The target is an archaeal polymerase nucleotidyl transferase domain-containing protein.

Target sequence: MLRLMGRLWKVLANFRDRVLKDLGDRINAIVVYGSVARGEYRDDSDIDVLIVGSDKEIKSKVSEISYEIDYENNFETFITPVYYTREEIEHRVKVGSPFIYEVLKDGVVLYDDGTFKGIREKMLGARR

Starting nanobody binder, numbered sequentially: EVQLVESGGGLVQAGGSLRLSCVASGITFGGNLTAWYRQPPGNERDWVATIGPRVTEYADSVKGRFTVSRDNAKNTLYLQMNSLEPEDTATYYCWDLLYNIWGQGTLVTVSS

Predicted structure:
């Protein structure tokens, strides 16, 4: 049985909706990055997702939700969340993190309350 | 209100062509990621094609025969279907990533 090519975006929409339903305004942004965001994924690719939130306490719930979604689709997807608080991502922007630049350049935004847009404008506008 | 409305379905003989449209209201397609799905009679909804800013992909079963495109001025997505086969018979749905919504579908019937 071949894997869930193309259906991954619907799975990601479901993941976003579940995160927002359970955690609400404690989430600032949800952004897909990596090979999936660039359209370069393979059937066995992890789905890399950056989540920005208000506090450290919700990290475990984000991980639980990613697992639940993968379980519901018989592990045909592997959502790999990376979670930062707003303060943590702002610090990484300030120090010029190569990881954050990659996400800003290639990322597909599933949700943004304005935080990610502001970071993207600041970091891309600040480079020569 | 956000809505997606598909049109262009109908009865066509095998080998024929159809062009489906999906018109959005309440949202703008530019910068969004959208997809076409289809549901054959008595079966699950299957992915057909995806179009986004850096992503254009097709299910193996339709590669070379189907083309997804969009016209931002008309806020419309298209699916050009060529060399249709009876196995392409299905209700075709437009799907939007940002709102996670479906249209009501348009029926395509391919007769042998």
């Amino acid at each position: 049985m071949l894997r869930l090519m193309g259906r991954l975006w619907k799975v990601l929409a479901n993941f976003r909706d579940r995160v927002l339903k359970d955690l609400g305004d404690r989430i600032n942004a949800i952004v897909v990055y990596g090979s999936v965001a660039r359209g370069e994924y393979r059937d066995d690719s992890d789905i890399d997702v950056l989540i920005v939130g208000s506090d450290k306490e919700i990290k475990s719930k984000v991980s639980e939700i990613s697992y639940e979604i993968d379980y519901e689709n018989n592990f045909e997807t592997f959502i790999t969340p990376v979670y930062y608080t707003r303060e943590e991502i702002e610090h990484r922007v300030k120090v010029g993190s190569p990881f954050i630049y990659e996400v800003l350049k290639d990322g597909v935004v599933l949700y943004d309350d304005g935080t990610f847009k502001g970071i993207r404008e600041k970091m891309l506008g600040a480079r020569r | 209100e956000v809505q997606l409305v598909e049109s262009g379905g109908g009865l066509v003989q095998a080998g024929g062509s159809l062009r489906l449209s999906c018109v959005a209201s309440g949202i703008t397609f530019g910068g969004n990621l959208t997809a076409w799905y289809r549901q054959p009679p008595g079966n699950e909804r299957d992915w057909v094609a995806t179009i986004g800013p850096r992503v254009t992909e097709y299910a193996d079963s339709v590669k070379g025969r189907f083309t997804v495109s969009r016209d931002n001025a008309k806020n419309t997505l298209y699916l050009q279907m060529n060399s249709l086969e009876p196995e392409d018979t299905a209700t075709y749905y437009c799907w939007d990533l940002l709102y996670n919504i479906w249209g009501q579908g348009t029926l395509v019937t391919v007769s042998s």

All structures and outcomes here are computed predictions, with nothing measured in a laboratory.

## L98F

The binder's L98, in CDR3, hydrogen-bonds through its backbone to target R16. Status of L98F: predicted affinity falls far below that of the starting design. No reliable pose emerges. Phenylalanine keeps the same backbone groups, so its bulk may be the problem.

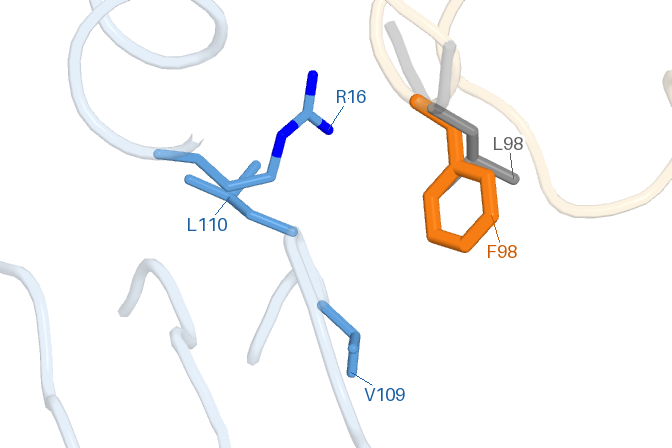
L98F overlaid on the earlier pose near R16, V109 and L110, with the old side chain gray, the new one orange and target residues blue. These views use one predicted model apiece and draw its polar contacts as dashes; some don't hold up in repeat predictions, and the text doesn't count them.

## R54E and Y99R

The binder's R54, in CDR2, rests against target D106, while Y99 makes no lasting contact. Probably, R54E with Y99R leaves the binder holding the target much less tightly. Its placement is uncertain. Glutamate could repel the acidic D106, though Y99R may also contribute.

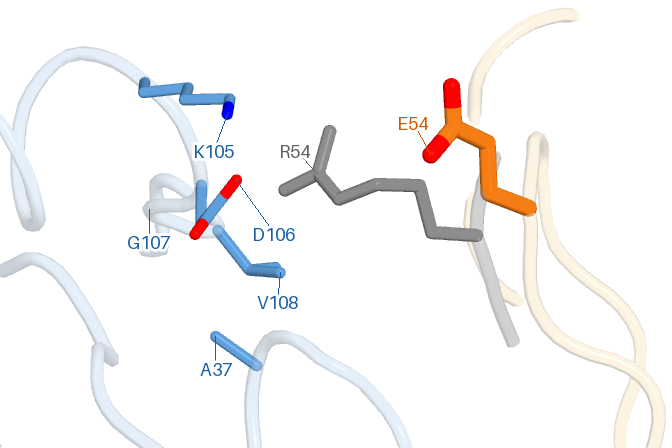
R54E near target K105, D106 and G107.

## R54F and E57R

R54F replaces the arginine beside target D106, and E57R alters a CDR2 residue that grazes target M5, G39 and Y41. The variant is predicted to engage the target far less strongly than the running best. No dependable complex forms in the model. Losing the positive charge near D106 is one possible cause.

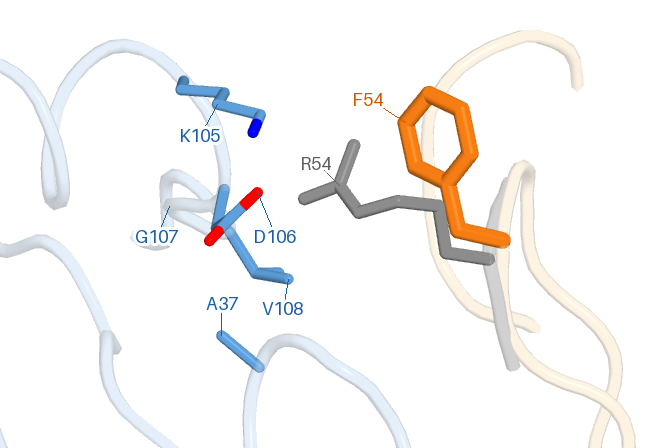
R54F overlaid on the earlier pose near target K105, D106 and G107.

## G31N and P53R

Neither G31 in the binder's CDR1 nor P53 in CDR2 touches the target consistently. Status of G31N with P53R: predicted affinity drops sharply. The pose is unresolved, and the old contacts offer no explanation. Replacing glycine or proline can, however, reshape a loop.

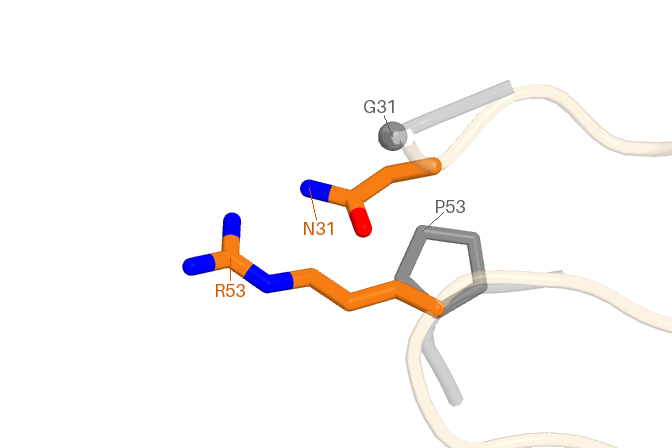
P53R and G31N overlaid on the earlier pose, with no target residue close enough to draw.

## N100L

The binder's N100, in CDR3, hydrogen-bonds to K10 and D17 on a target helix. N100L probably leaves the binder attached much less tightly. The model finds no convincing arrangement. An amide can both donate and accept hydrogen bonds, whereas leucine's side chain does neither, likely leaving these charged partners unsatisfied.

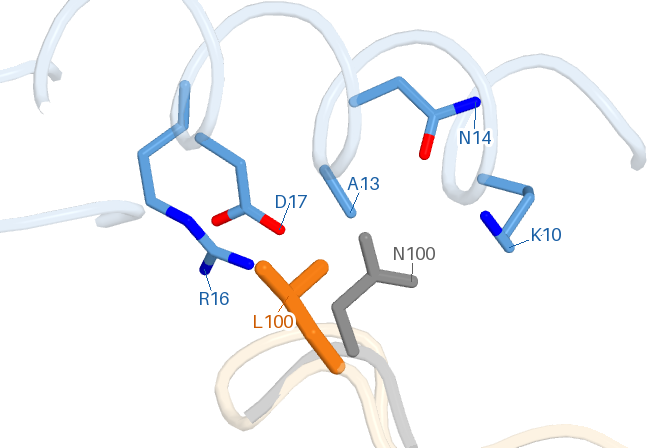
N100L overlaid on the earlier pose near target K10, N14 and D17.

## L97P

The binder's L97 lies against target W9, A13 and L110, and its backbone hydrogen-bonds to target R16. The L97P variant is expected to engage far less strongly than the running best. Its position cannot be established. Proline reaches less far and constrains the backbone, which could disturb both kinds of contact.

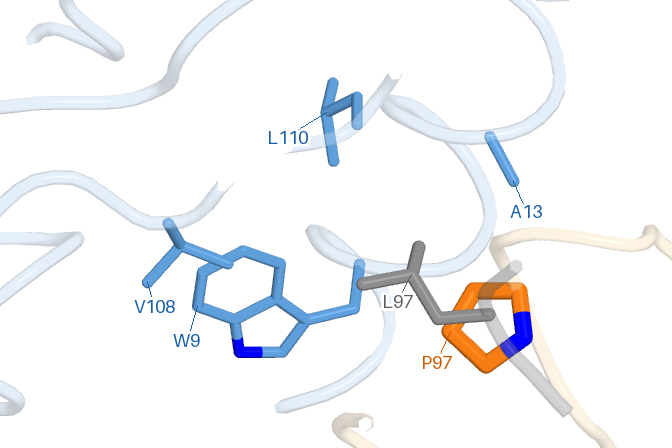
L97P overlaid on the earlier pose near target W9, A13 and L110.

## V55G and L97N

The binder's V55 touches target G39, and L97 covers the nonpolar patch around target W9. Status of V55G with L97N: modelled affinity is greatly diminished. No trustworthy pose results. Both mutations remove hydrophobic surface, and either could account for the loss.

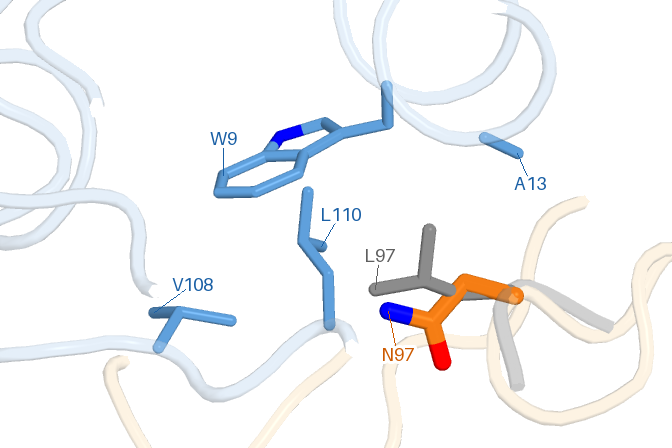
L97N overlaid on the earlier pose near target W9, A13 and L110.

## R54E and E57Y

The binder's R54 meets target D106, while E57 only brushes the target. Probably, R54E with E57Y leaves binding much looser. The docking is again uncertain. Every variant so far that removes this arginine fares badly, which implicates it, although each carries a second mutation.

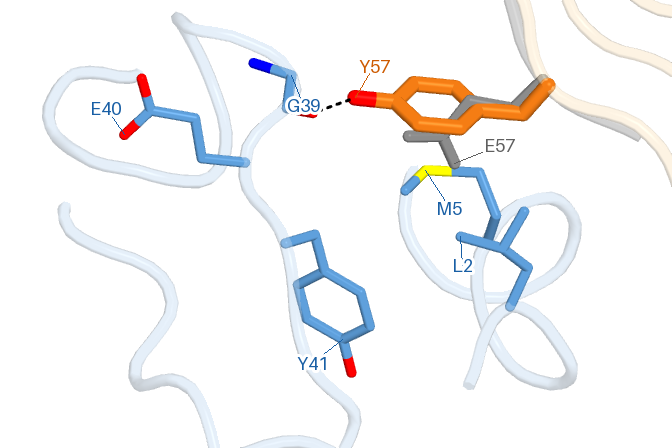
E57Y near target M5, G39 and Y41.

## L33M and V55I

The binder's L33, in CDR1, sits against target W9, and V55 against target G39. The L33M and V55I variant is predicted to engage more strongly and becomes the running best. M33 keeps the W9 contact, while I55 reaches W9 as well as G39. Fuller nonpolar coverage of the tryptophan ring plausibly helps, but the two mutations' shares are unknown.

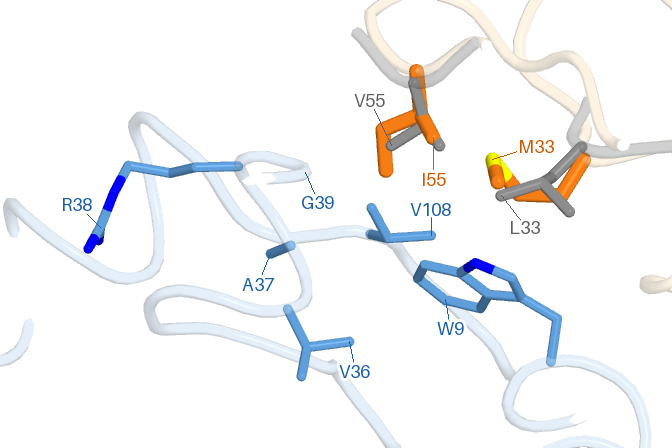
V55I and L33M near target W9, G39 and V108.

## T50I and E57P

In the running best, T50 and E57 skim target W9, and E57 also skims target Y41. Status of T50I with E57P: predicted affinity is much reduced. Both new residues contact target M5, and binder W47 hydrogen-bonds to the backbone of target R3. However, binder I55 and L97 both leave W9, suggesting that the new contacts cannot make up for uncovering that ring.

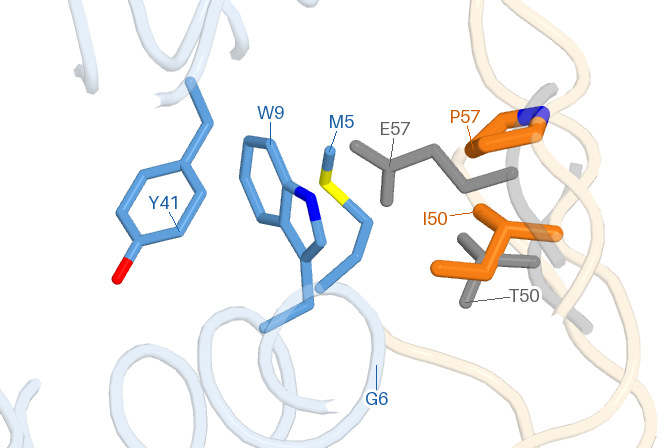
T50I and E57P near target M5, W9 and Y41.

## T50S and L97Y

The binder's T50 lies at the edge of target W9, while L97 nestles among target W9, A13 and L110. T50S with L97Y probably leaves the binder gripping far less tightly. No pose is well supported. Tyrosine may be too large for a site that suits leucine, though T50S is not tested separately.

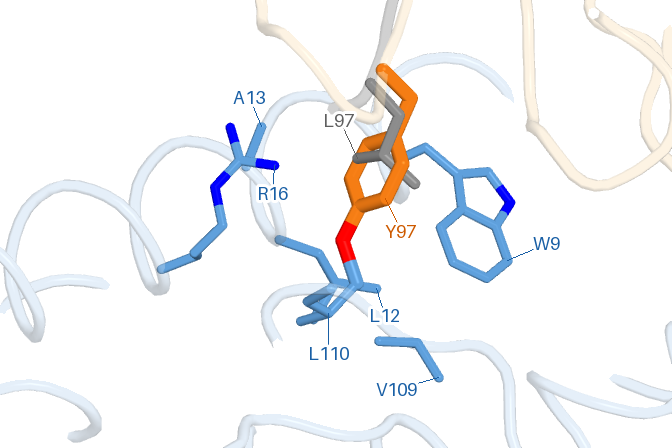
L97Y near target W9, A13, R16 and L110.

## N100D

The binder's N100 now hydrogen-bonds to target K10, N14 and D17 and packs against K10 and A13. The N100D variant is computed to engage much less strongly than the running best. Its binding mode is unclear. Aspartate preserves the shape but loses the donor group and brings a negative charge near D17. Together with N100L, this suggests that the amide itself matters.

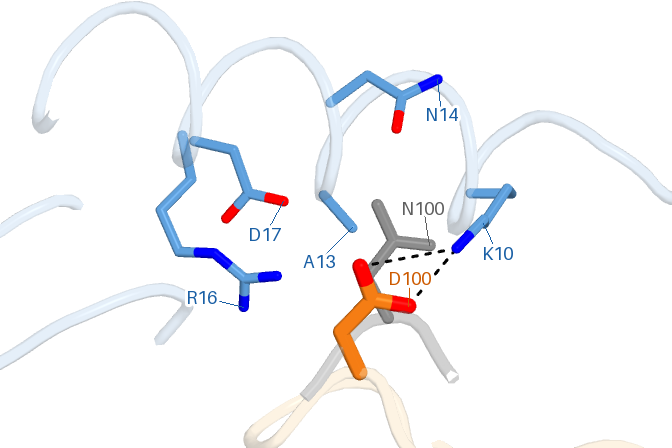
N100D near target K10, N14 and D17.

## W95D and N100W

The binder's W95 spans target W9, K10 and A13, next to the hydrogen bonds made by N100. Status of W95D with N100W: expected affinity declines steeply. The model cannot settle on a complex. The pair removes both a broad aromatic surface and the amide, and either loss might suffice.

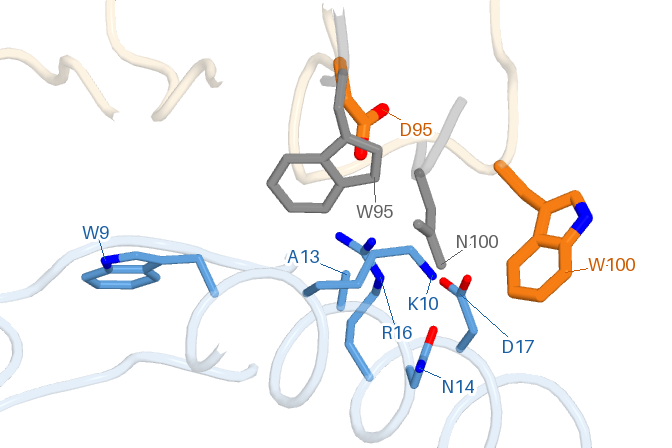
N100W and W95D overlaid on the earlier pose near target W9, K10, A13 and D17.

## R54K and W95F

The binder's R54 now hydrogen-bonds to the backbone of target D106 and G107, while W95 lies along the target helix. Probably, R54K with W95F leaves the binder bound much less tightly. No credible pose appears. Though conservative, lysine offers fewer hydrogen-bonding directions and phenylalanine less surface, so chemical class alone may not be enough at one or both sites.

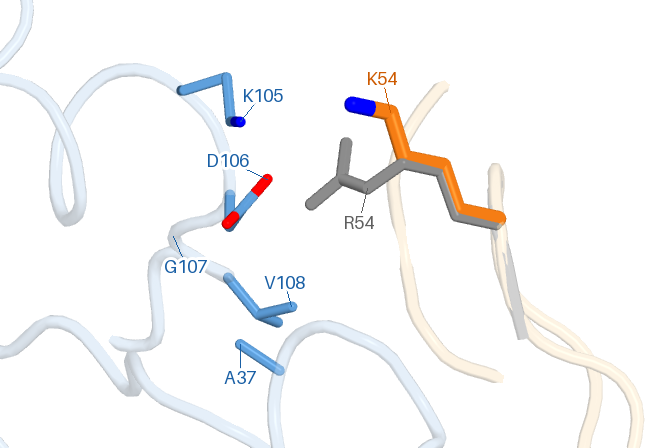
R54K overlaid on the earlier pose near target D106 and G107.

## G31N

The binder's G31 has no persistent target contact. The G31N variant is predicted to engage more strongly and is carried forward as the running best. N31 also stays clear of the target, but framework W47 gains contact with target R7. The benefit is presumably indirect, perhaps through the shape of CDR1. It casts suspicion on P53R in the earlier pairing, although the background differs.

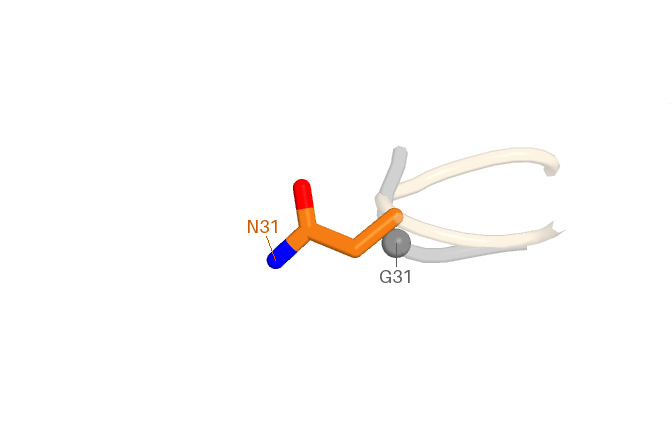
G31N, with no target residue close enough to draw.

## T34L

The binder's T34 makes no steady contact but neighbors M33. Status of T34L: predicted affinity is far lower than the running best's. L34 remains off the interface, and M33 gains target V108. Meanwhile, binder D46 loses its salt bridge to target R7, W47 loses R7 too, and N100 loses its hydrogen bond to target K10. The larger side chain may shift how the binder sits.

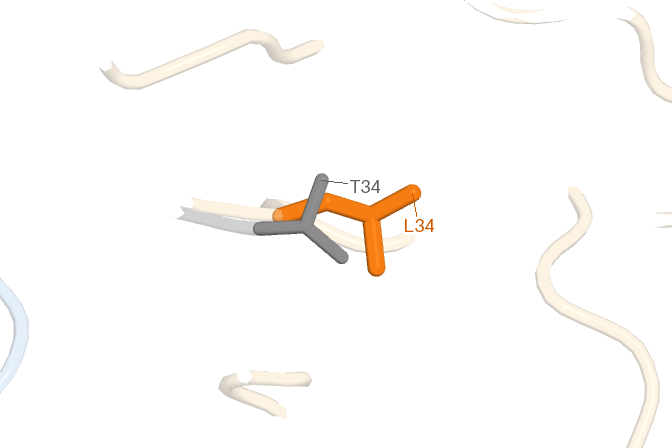
T34L, with no target residue close enough to draw.

## M33L and P53I

The binder's M33 rests on target W9, while P53 has no regular partner. M33L with P53I probably leaves binding far weaker. L33 touches W9 and target V108, and I53 grazes target G107. Binder Y37 hydrogen-bonds to the backbone of target G6, and R54 reaches target R38. The D46 and W47 contacts with target R7 disappear, as does the I55 contact with G39, which may outweigh those gains.

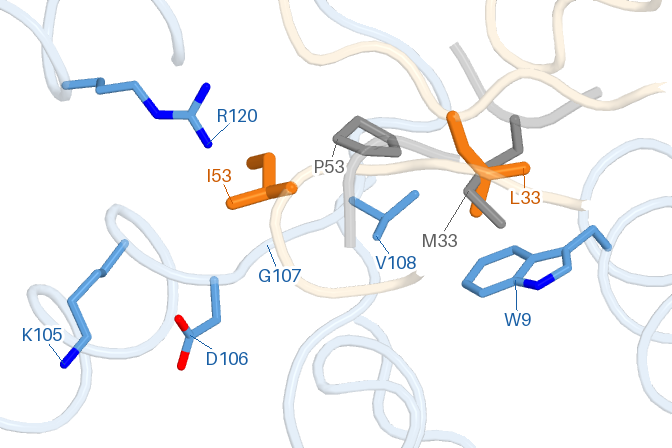
M33L and P53I near target W9, G107 and V108.

## M33L and G52A

M33L again replaces the methionine on target W9, and G52A changes a binder residue without stable contacts. The variant is predicted to engage about as strongly as the running best, which stays in place. L33 adds target V108, and binder Y37, R54 and L98 gain target K10, R38 and V109, respectively, while A52 finds no partner. The same R7 and G39 contacts vanish as before, so their loss alone cannot explain the previous variant's decline.

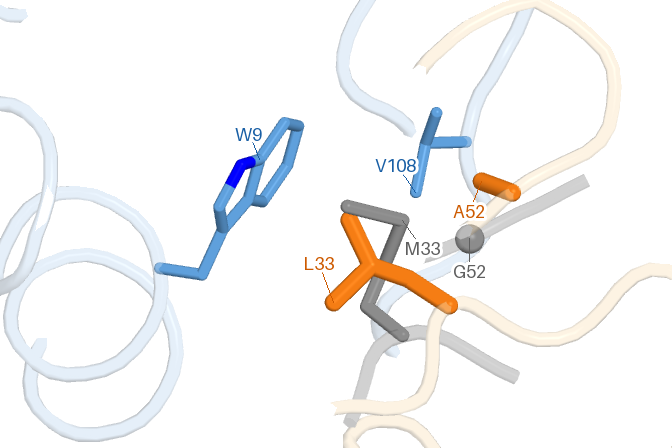
M33L and G52A near target W9 and V108.

## P53I

Here the binder's P53, which makes no sustained target contact, changes alone. Status of P53I: predicted affinity is diminished versus the running best. I53 makes no sustained contact either. Since every variant replacing this proline loses ground, it may hold CDR2 in a shape that presents R54 and I55 well.

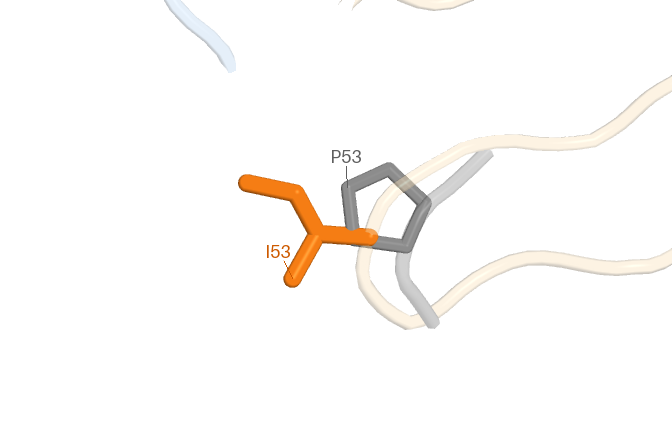
P53I, with no target residue close enough to draw.

## The overall best design

The best design carries G31N, L33M and V55I. It is predicted to bind far better than the start, with moderate confidence in the modelled interface.

Final sequence: EVQLVESGGGLVQAGGSLRLSCVASGITFGNNMTAWYRQPPGNERDWVATIGPRITEYADSVKGRFTVSRDNAKNTLYLQMNSLEPEDTATYYCWDLLYNIWGQGTLVTVSS

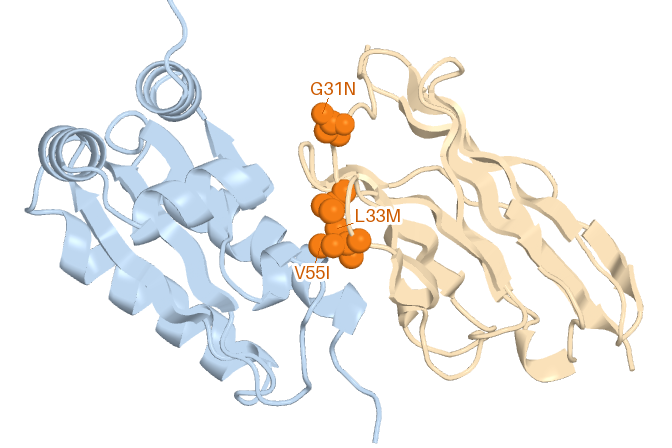
The final complex, with the target pale blue, the binder pale orange and side chains that differ from the start as orange spheres.

The predictions favor a close nonpolar fit around target W9, supplied by binder M33, I55, W95 and L97. Leucine suits position 97, where it also meets target A13 and L110, and position 98, with both backbones bonding to target R16. Around this core, they favor a neutral amide at binder position 100 for target K10, N14 and D17, and probably arginine at 54 for target D106. The framework extends the interface: W47 covers target M5, G6 and R7, D46 pairs with R7, and W102 rests on K10.

Away from direct contact, the predictions favor asparagine at binder position 31, threonine at 34 and proline at 53. They argue against aromatic bulk at 98 and possibly 97, proline at 97, an acidic or nonpolar residue at 100, and new peripheral contacts that come at the cost of covering target W9.